Target, a BolA family transcriptional regulator from unclassified Betaproteobacteria (possibly one domain of the protein): MNKLIDEIEKKLRSNLNPTEFDIWDESDAHKGHAGATDGASHFFVRVVSSKFTNLNRVQRHKLVYGLLDGYIPKKIHALSIQAITPDESKL

Starting binder, an 88-residue minibinder: MNFDFVIYSPEELKIFKKAFKEARKIMEKELEKVKKSKVKNKKKIERRLKDIIEILKEAVKEDDINFIRVLLMSAKRLWKEVKRLIAQ

Predicted structure:
């Protein structure tokens, strides 16, 4: 688990150069009370980056999804994305 | 509305795209209600509803089931935020 989170963070940070980055493992919320499973993971990522400037929400999703090519669906079962600009983060 | 779509096959995707179109209409009606209202957080709610509508428009056009699931997870999160903002 820690290795996958580190991989996702490293890949997104290196490509998006974010001013803010947060990632949450939400696997337990989807699987009920039991903890460990086969290593399938549900993540929420929040990325604040100027690289999203002039991109609509779908284009931002495509950008992040493409950077994680090869991870979905096998390593990342579910992903939700908040992709905003620094100006949007101040609102 | 809860955006809990579980898509297993291309044949099911056709059925789900009808559901995406209906969900979009529901969100458009909700946006119009909010625009005519004096609800607290009006602009924050409008922005999130517009984002959900844009996401659902794209989900209808997409064929990549994994990307559609990513889009729907984001729509689900936005809708939860809308409900929370309305409740304030």

The site spans a target helix carrying R57, V58, H61, K62 and Y65, nearby loop residues such as I72 and P73, and a strand carrying S80 and I81. The binder meets it with helix 2, helix 3 and the loop between them. All structures and outcomes here are computed rather than measured, with each effect drawn from a comparison of predicted interfaces. Each round edits the parent sequence, meaning the best binder so far, and is judged against it.

## Round 1: E58Y

With E58Y in helix 2, the modelled interface improves. The glutamate rests on target V58 and forms a salt bridge with target K62. Tyrosine packs against both and hydrogen-bonds to the lysine, while binder I55 gains contact with target R57. The ring probably helps by covering more nonpolar surface while still offering the lysine a polar partner. E58Y enters the parent sequence.

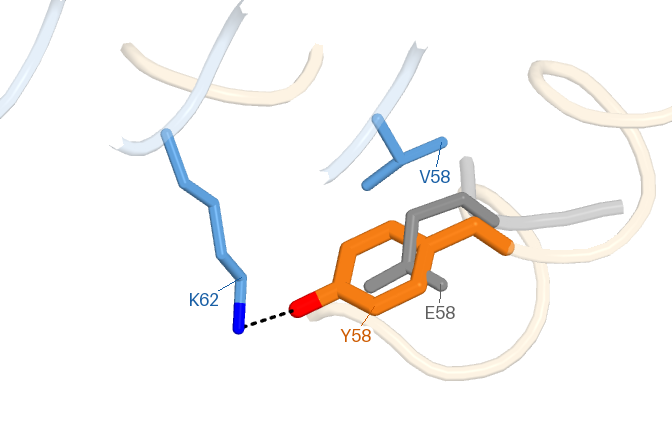
E58Y beside target V58 and K62, with the old side chain in gray, the new in orange and target residues in blue. Throughout, dashed lines are the polar contacts of just the one model drawn; the description keeps to bonds found in a majority of the models.

## Round 2: R47A, F67H, R69S, S74L

The combination of R47A, F67H, R69S and S74L is predicted to be severely damaging. No reliable binding pose emerges. In the parent, binder R47 and R69 make little or no contact, whereas F67 lies against target H61, K62 and Y65, and S74 hydrogen-bonds to target H61 and the I81 backbone. The edits at 67 and 74 are therefore the likelier causes, though neither is isolated.

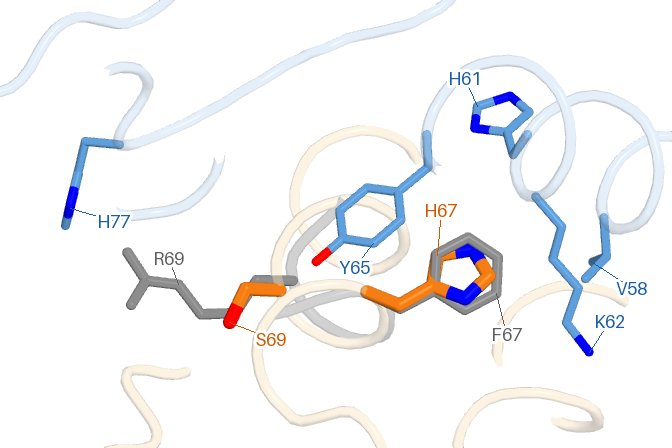
F67H and R69S with target V58, H61, K62, Y65 and H77.

## Round 3: R77H

R77H in helix 3 decreases predicted affinity. The arginine forms a salt bridge with target E26, lies against target F44 and hydrogen-bonds to target S80. Histidine, shorter and mostly uncharged, holds none of these contacts. Binder S74 also loses its backbone hydrogen bond, although binder L71 gains contact with target V58. Both reach and charge appear to matter here.

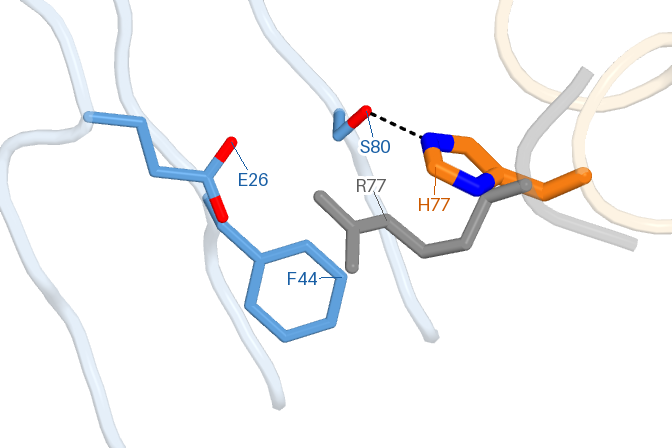
R77H with target E26, F44 and S80.

## Round 4: E54N, M73L

Computed binding goes down with E54N and M73L. Binder E54 hydrogen-bonds to target N56, whereas the shorter asparagine only grazes target V58. At 73, leucine contacts target A78 instead of S80. Binder L71 and L78 pick up contacts, but Y58 stops packing on target K62 and S74 loses its backbone bond. These scattered changes suggest a small shift in seating, attributable to either edit.

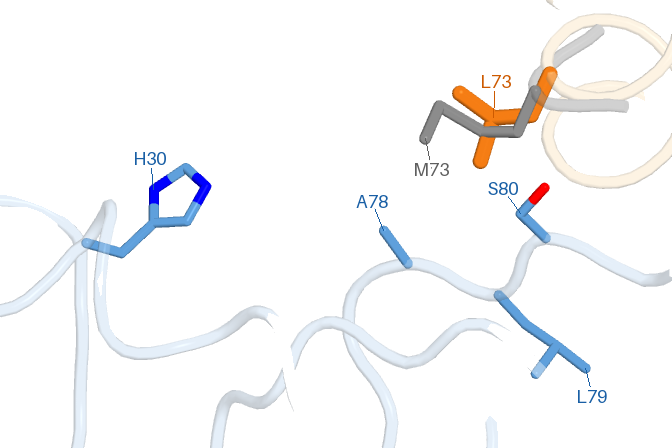
M73L with target H30, A78, L79 and S80.

## Round 5: Y58Q

The modelled interface deteriorates with Y58Q. Glutamine still touches target V58 but neither packs against nor hydrogen-bonds to target K62, and binder I55 loses target R57. A flexible amide seems a poor substitute for the broad ring and its hydroxyl.

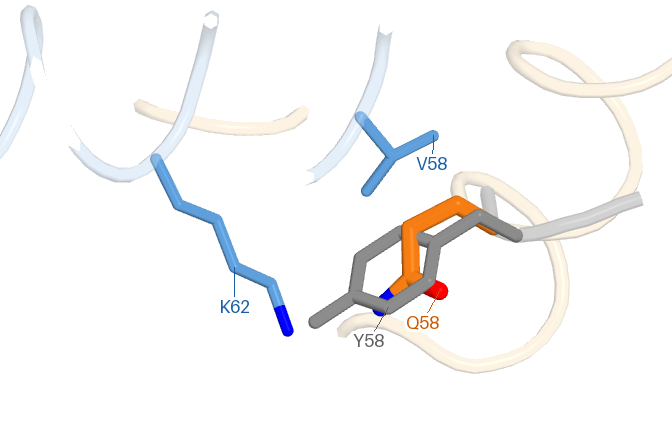
Y58Q with target V58 and K62.

## Round 6: R47Q, R77P

Together, R47Q and R77P lower predicted affinity. Position 47 gives up only a marginal contact with target E88, but proline at 77 forfeits target E26, F44 and S80 and may distort helix 3. Binder Y58, V70 and M73 each lose a packing contact, while L71 and L78 each gain one. In light of round 3, removing R77 is the more plausible cause.

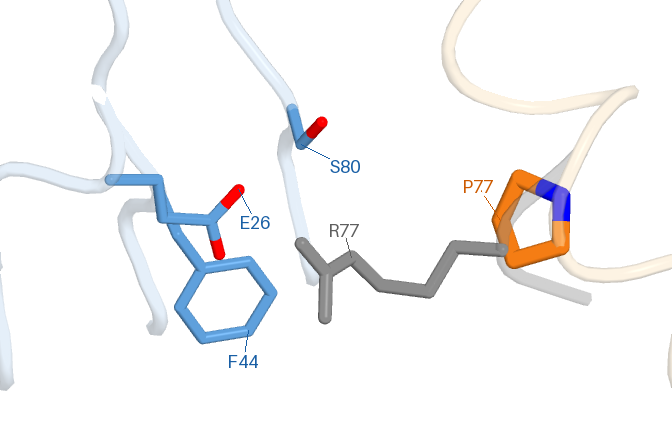
R77P with target E26, F44 and S80.

## Round 7: N66V, V70N

With N66V and V70N in helix 3, computed binding goes down sharply. Binder N66 packs against target Y65, I72 and P73, whereas valine merely brushes I72. Asparagine at 70 keeps target Y65 and bonds to the target L79 backbone, but loses the valine's contact with target I81. Binder D64 also loses its hydrogen bond to target Y65. The new bond apparently cannot offset poorer packing on this largely nonpolar patch.

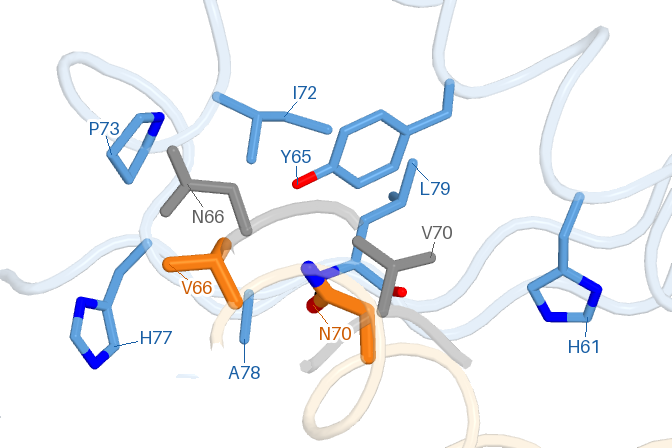
V70N and N66V with target H61, Y65, I72, P73 and L79.

## Round 8: F67Y, R77I

F67Y and R77I are predicted to be highly damaging as a pair. The binder has no dependable placement. Isoleucine cannot replace the salt bridge to target E26, and tyrosine adds a hydroxyl where binder F67 fits against target H61, K62 and Y65. Losing R77 costs less in rounds 3 and 6, so the hydroxyl may contribute.

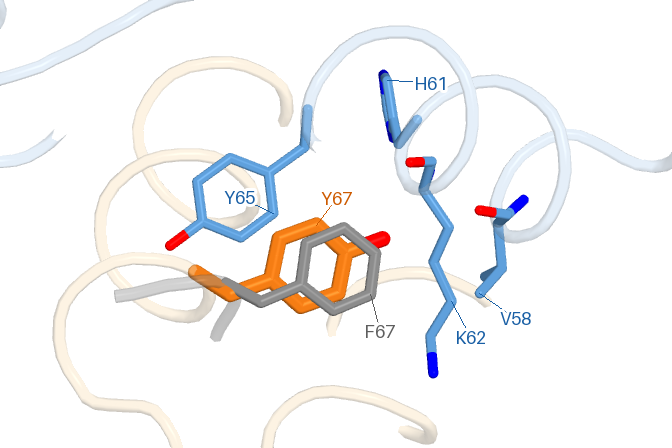
F67Y with target V58, H61, K62 and Y65.

## Round 9: E54R, F67H, R69Y, R77G

Predicted affinity decreases steeply with E54R, F67H, R69Y and R77G. The pose is too uncertain to assign new contacts. The edits replace the partner of target N56, make the ring at 67 smaller and more polar, and remove the side chain that reaches target E26. Binder R69 has no stable contact to lose. The damage cannot be apportioned.

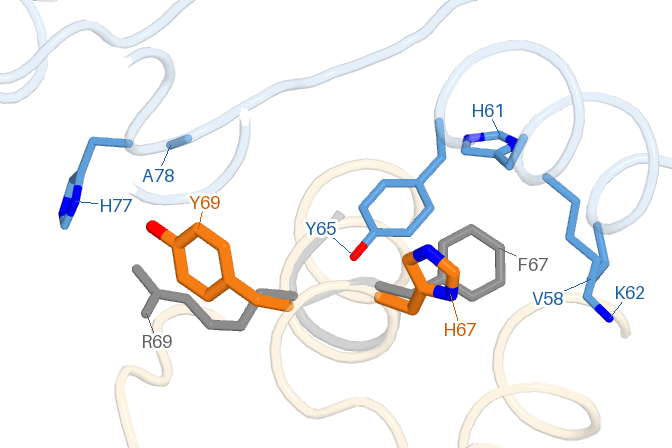
F67H and R69Y, overlaid on the parent pose, with target V58, H61, K62, Y65 and H77.

## Round 10: R47M, I55F

R47M and I55F, both in helix 2, are predicted to be advantageous. Isoleucine at 55 touches only target R57, whereas phenylalanine spans target R57, V58 and H61. Methionine at 47 makes no lasting contact but removes a positive charge from the vicinity of target R57. The wider packing is the more visible explanation, though the edits are not separated. Both are carried forward, despite the loss of the hydrogen bond between binder E54 and target N56.

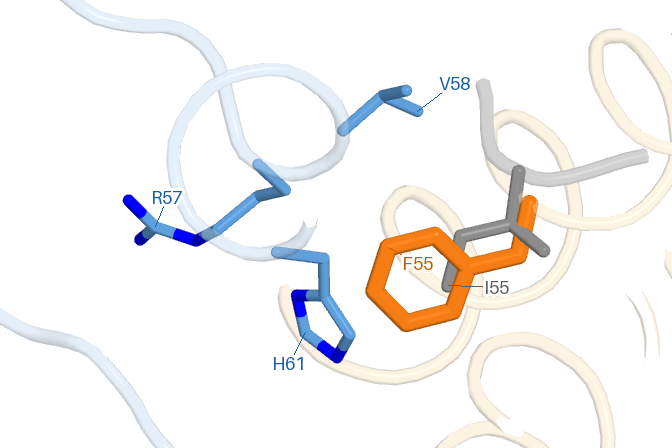
I55F with target R57, V58 and H61.

## Round 11: E54K, F55Y, Y58N, S74L

The modelled interface deteriorates drastically with E54K, F55Y, Y58N and S74L. No trustworthy pose remains. Binder E54 has little contact to lose, but lysine brings positive charge toward an already basic target helix. The other edits add a hydroxyl to the ring against target H61, remove the ring against target K62 and abolish the serine's hydrogen bonding. Any could contribute.

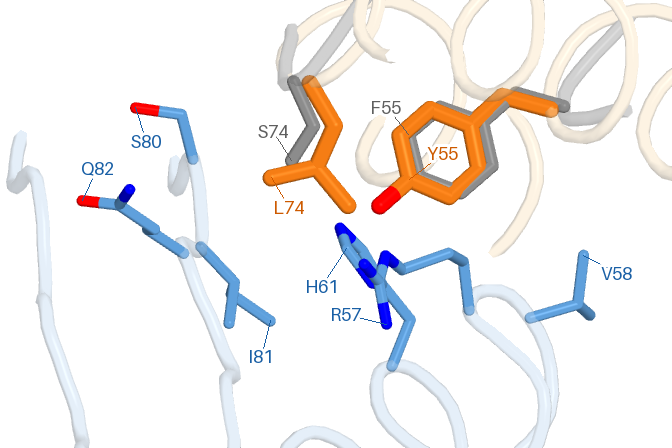
F55Y and S74L, overlaid on the parent pose, with target R57, V58, H61, S80, I81 and Q82.

## Round 12: D51S, D64E, N66Y, L78F

Computed binding goes up with D51S, D64E, N66Y and L78F. Serine at 51 keeps contact with target R57 but gives up the salt bridge. In the binder loop, the longer E64 trades contacts with target Y65 for a salt bridge to target K62. Binder Y66 packs on target P73 alone, and F78 reaches target Q82, where leucine had no stable partner.

Elsewhere, binder M47 now packs on target R57 and E88, and binder K44 bonds to the target L91 backbone. The broader footprint may explain the gain, but no single edit can be credited. All four join the parent sequence.

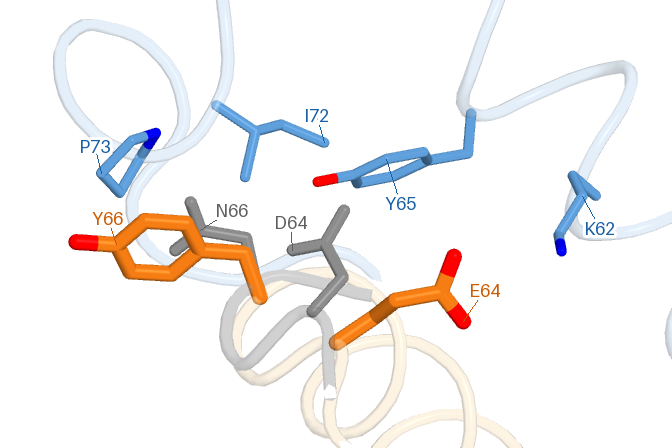
N66Y and D64E with target K62, Y65, I72 and P73.

## Round 13: Y58Q

In this parent, Y58Q decreases predicted affinity greatly. Glutamine again keeps target V58 and loses the hydrogen bond to target K62. Binder F55 and F67 also lose target V58, and binder E64 loses its salt bridge, while Y66 gains target I72. The larger penalty than in round 5 suggests that the tyrosine now supports several neighbouring contacts.

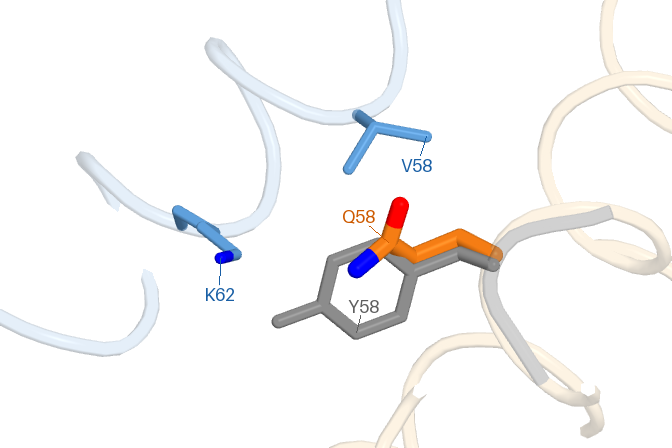
Y58Q with target V58 and K62.

## Round 14: F55I, S74L

F55I with S74L sends computed binding far down. The binder cannot be placed with confidence. Isoleucine removes the ring spanning target R57, V58 and H61, but earlier parents dock with I55, which points toward S74L. Leucine has no hydroxyl and may be too bulky for the space between target H61 and I81.

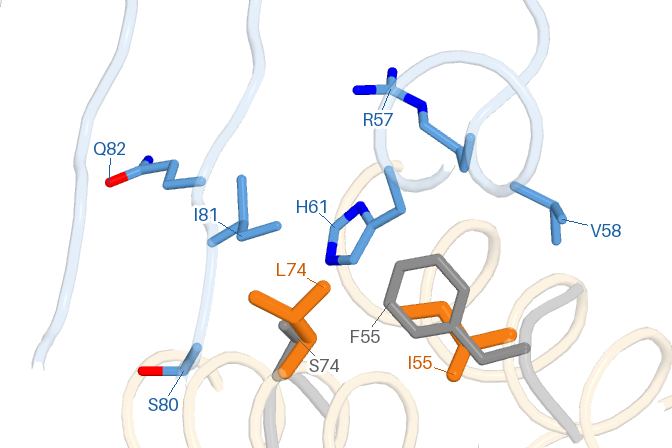
S74L and F55I, overlaid on the parent pose, with target R57, V58, H61, S80, I81 and Q82.

## Round 15: K43E, K44M, S51L, E54H

K43E, K44M, S51L and E54H, all in helix 2, are predicted to be very damaging. No credible pose is found. In the parent, both lysines contact target L91, while binder S51 and E54 lie against target R57, with E54 bonding to its backbone. Crowding around that arginine or loss of the L91 contacts could be responsible, but the cause is unresolved.

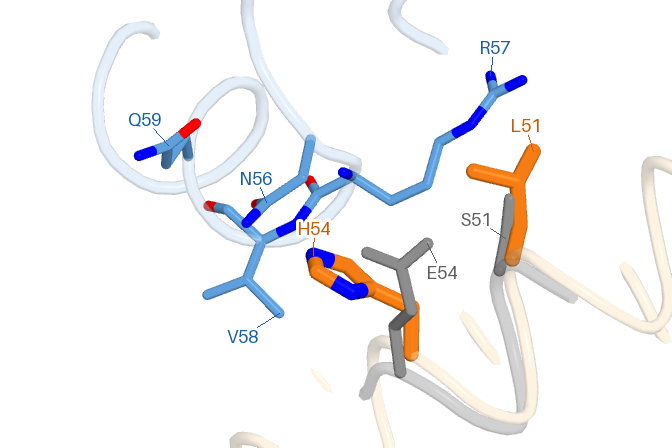
E54H and S51L, overlaid on the parent pose, with target N56, R57, V58 and Q59.

## Round 16: F67Q, S74E

With F67Q and S74E, the modelled interface deteriorates severely. The docking is unreliable. Glutamine removes a ring that now contacts target V58, H61, K62 and Y65, and glutamate puts a larger, charged group where serine bonds to target H61 and the I81 backbone. Either could disrupt the centre of the interface.

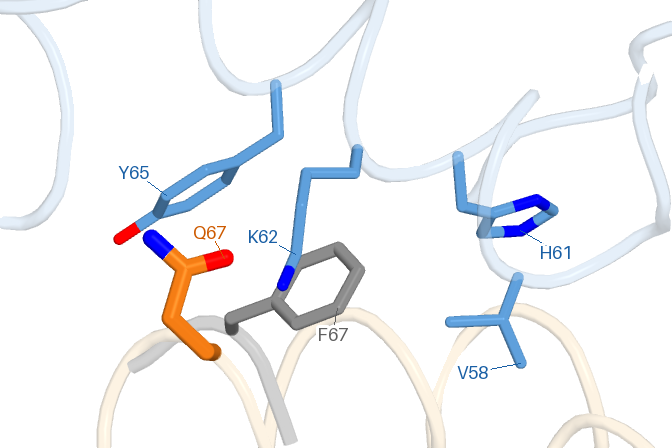
F67Q, overlaid on the parent pose, with target V58, H61, K62 and Y65.

## Round 17: F67Q

F67Q alone produces a large decrease in predicted affinity. It suffices to leave the binder without a well-defined pose, so round 16 says little about S74E. The phenyl ring's packing against four residues of the target helix appears to be an anchor that a polar, flexible side chain cannot supply.

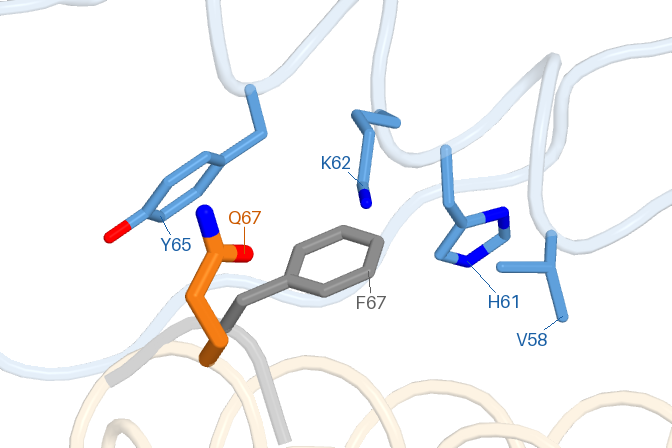
F67Q, overlaid on the parent pose, with target V58, H61, K62 and Y65.

## Round 18: E54T, Y66K, F67L, R77E

Computed binding drops steeply with E54T, Y66K, F67L and R77E. Again no pose is dependable. The edits shorten the partner of target R57, remove the ring on target P73, shrink the anchor at 67 and put a negative charge near target E26. With so many changes, leucine at 67 cannot be judged separately.

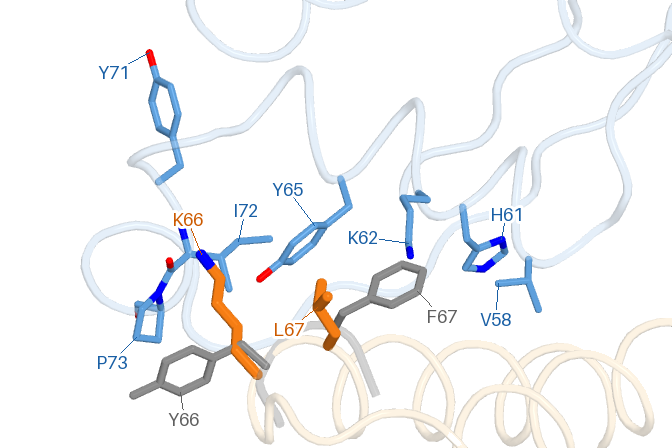
F67L and Y66K, overlaid on the parent pose, with target V58, H61, K62, Y65, I72 and P73.

## Final design

The best design is that of round 12, carrying R47M, D51S, I55F, E58Y, D64E, N66Y and L78F. Its interface is predicted with confidence and is greatly improved over the start.

Final binder: MNFDFVIYSPEELKIFKKAFKEARKIMEKELEKVKKSKVKNKKKIEMRLKSIIEFLKYAVKEDEIYFIRVLLMSAKRFWKEVKRLIAQ

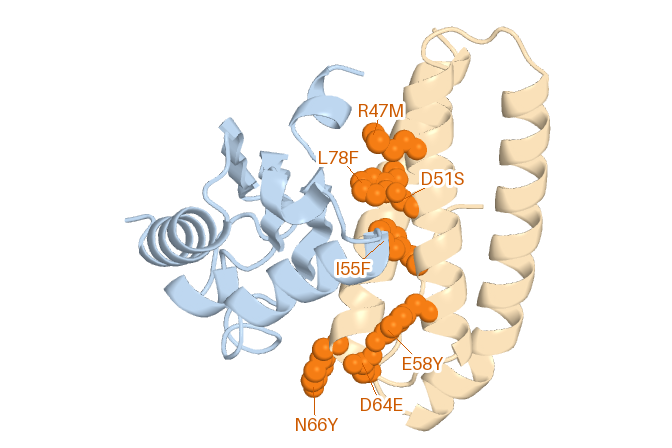
The final complex, with the target in pale blue, the binder in pale orange and side chains that differ from the start as orange spheres.

The predictions favor aromatic coverage of the target helix from R57 to Y65. Binder F67 and Y58 have the firmest support, since replacing either alone with glutamine is damaging. Binder F55 extends this packing, though its benefit is seen only alongside M47. On the other side of the site, the predictions favor a long, positive side chain at binder 77 to reach target E26, F44 and S80.

Less direct evidence favors a small hydrogen-bonding residue at binder 74, between target H61 and I81, and a nonpolar one at 70. Binder S51, E64, Y66 and F78 are favorable as a group. The changes to avoid are loss of the rings at 58 and 67, short or acidic replacements for R77, and probably bulk at 74. Individual salt bridges can be traded away: those at binder 51 and 58 both disappear in rounds where the modelled interface improves and aromatic packing grows.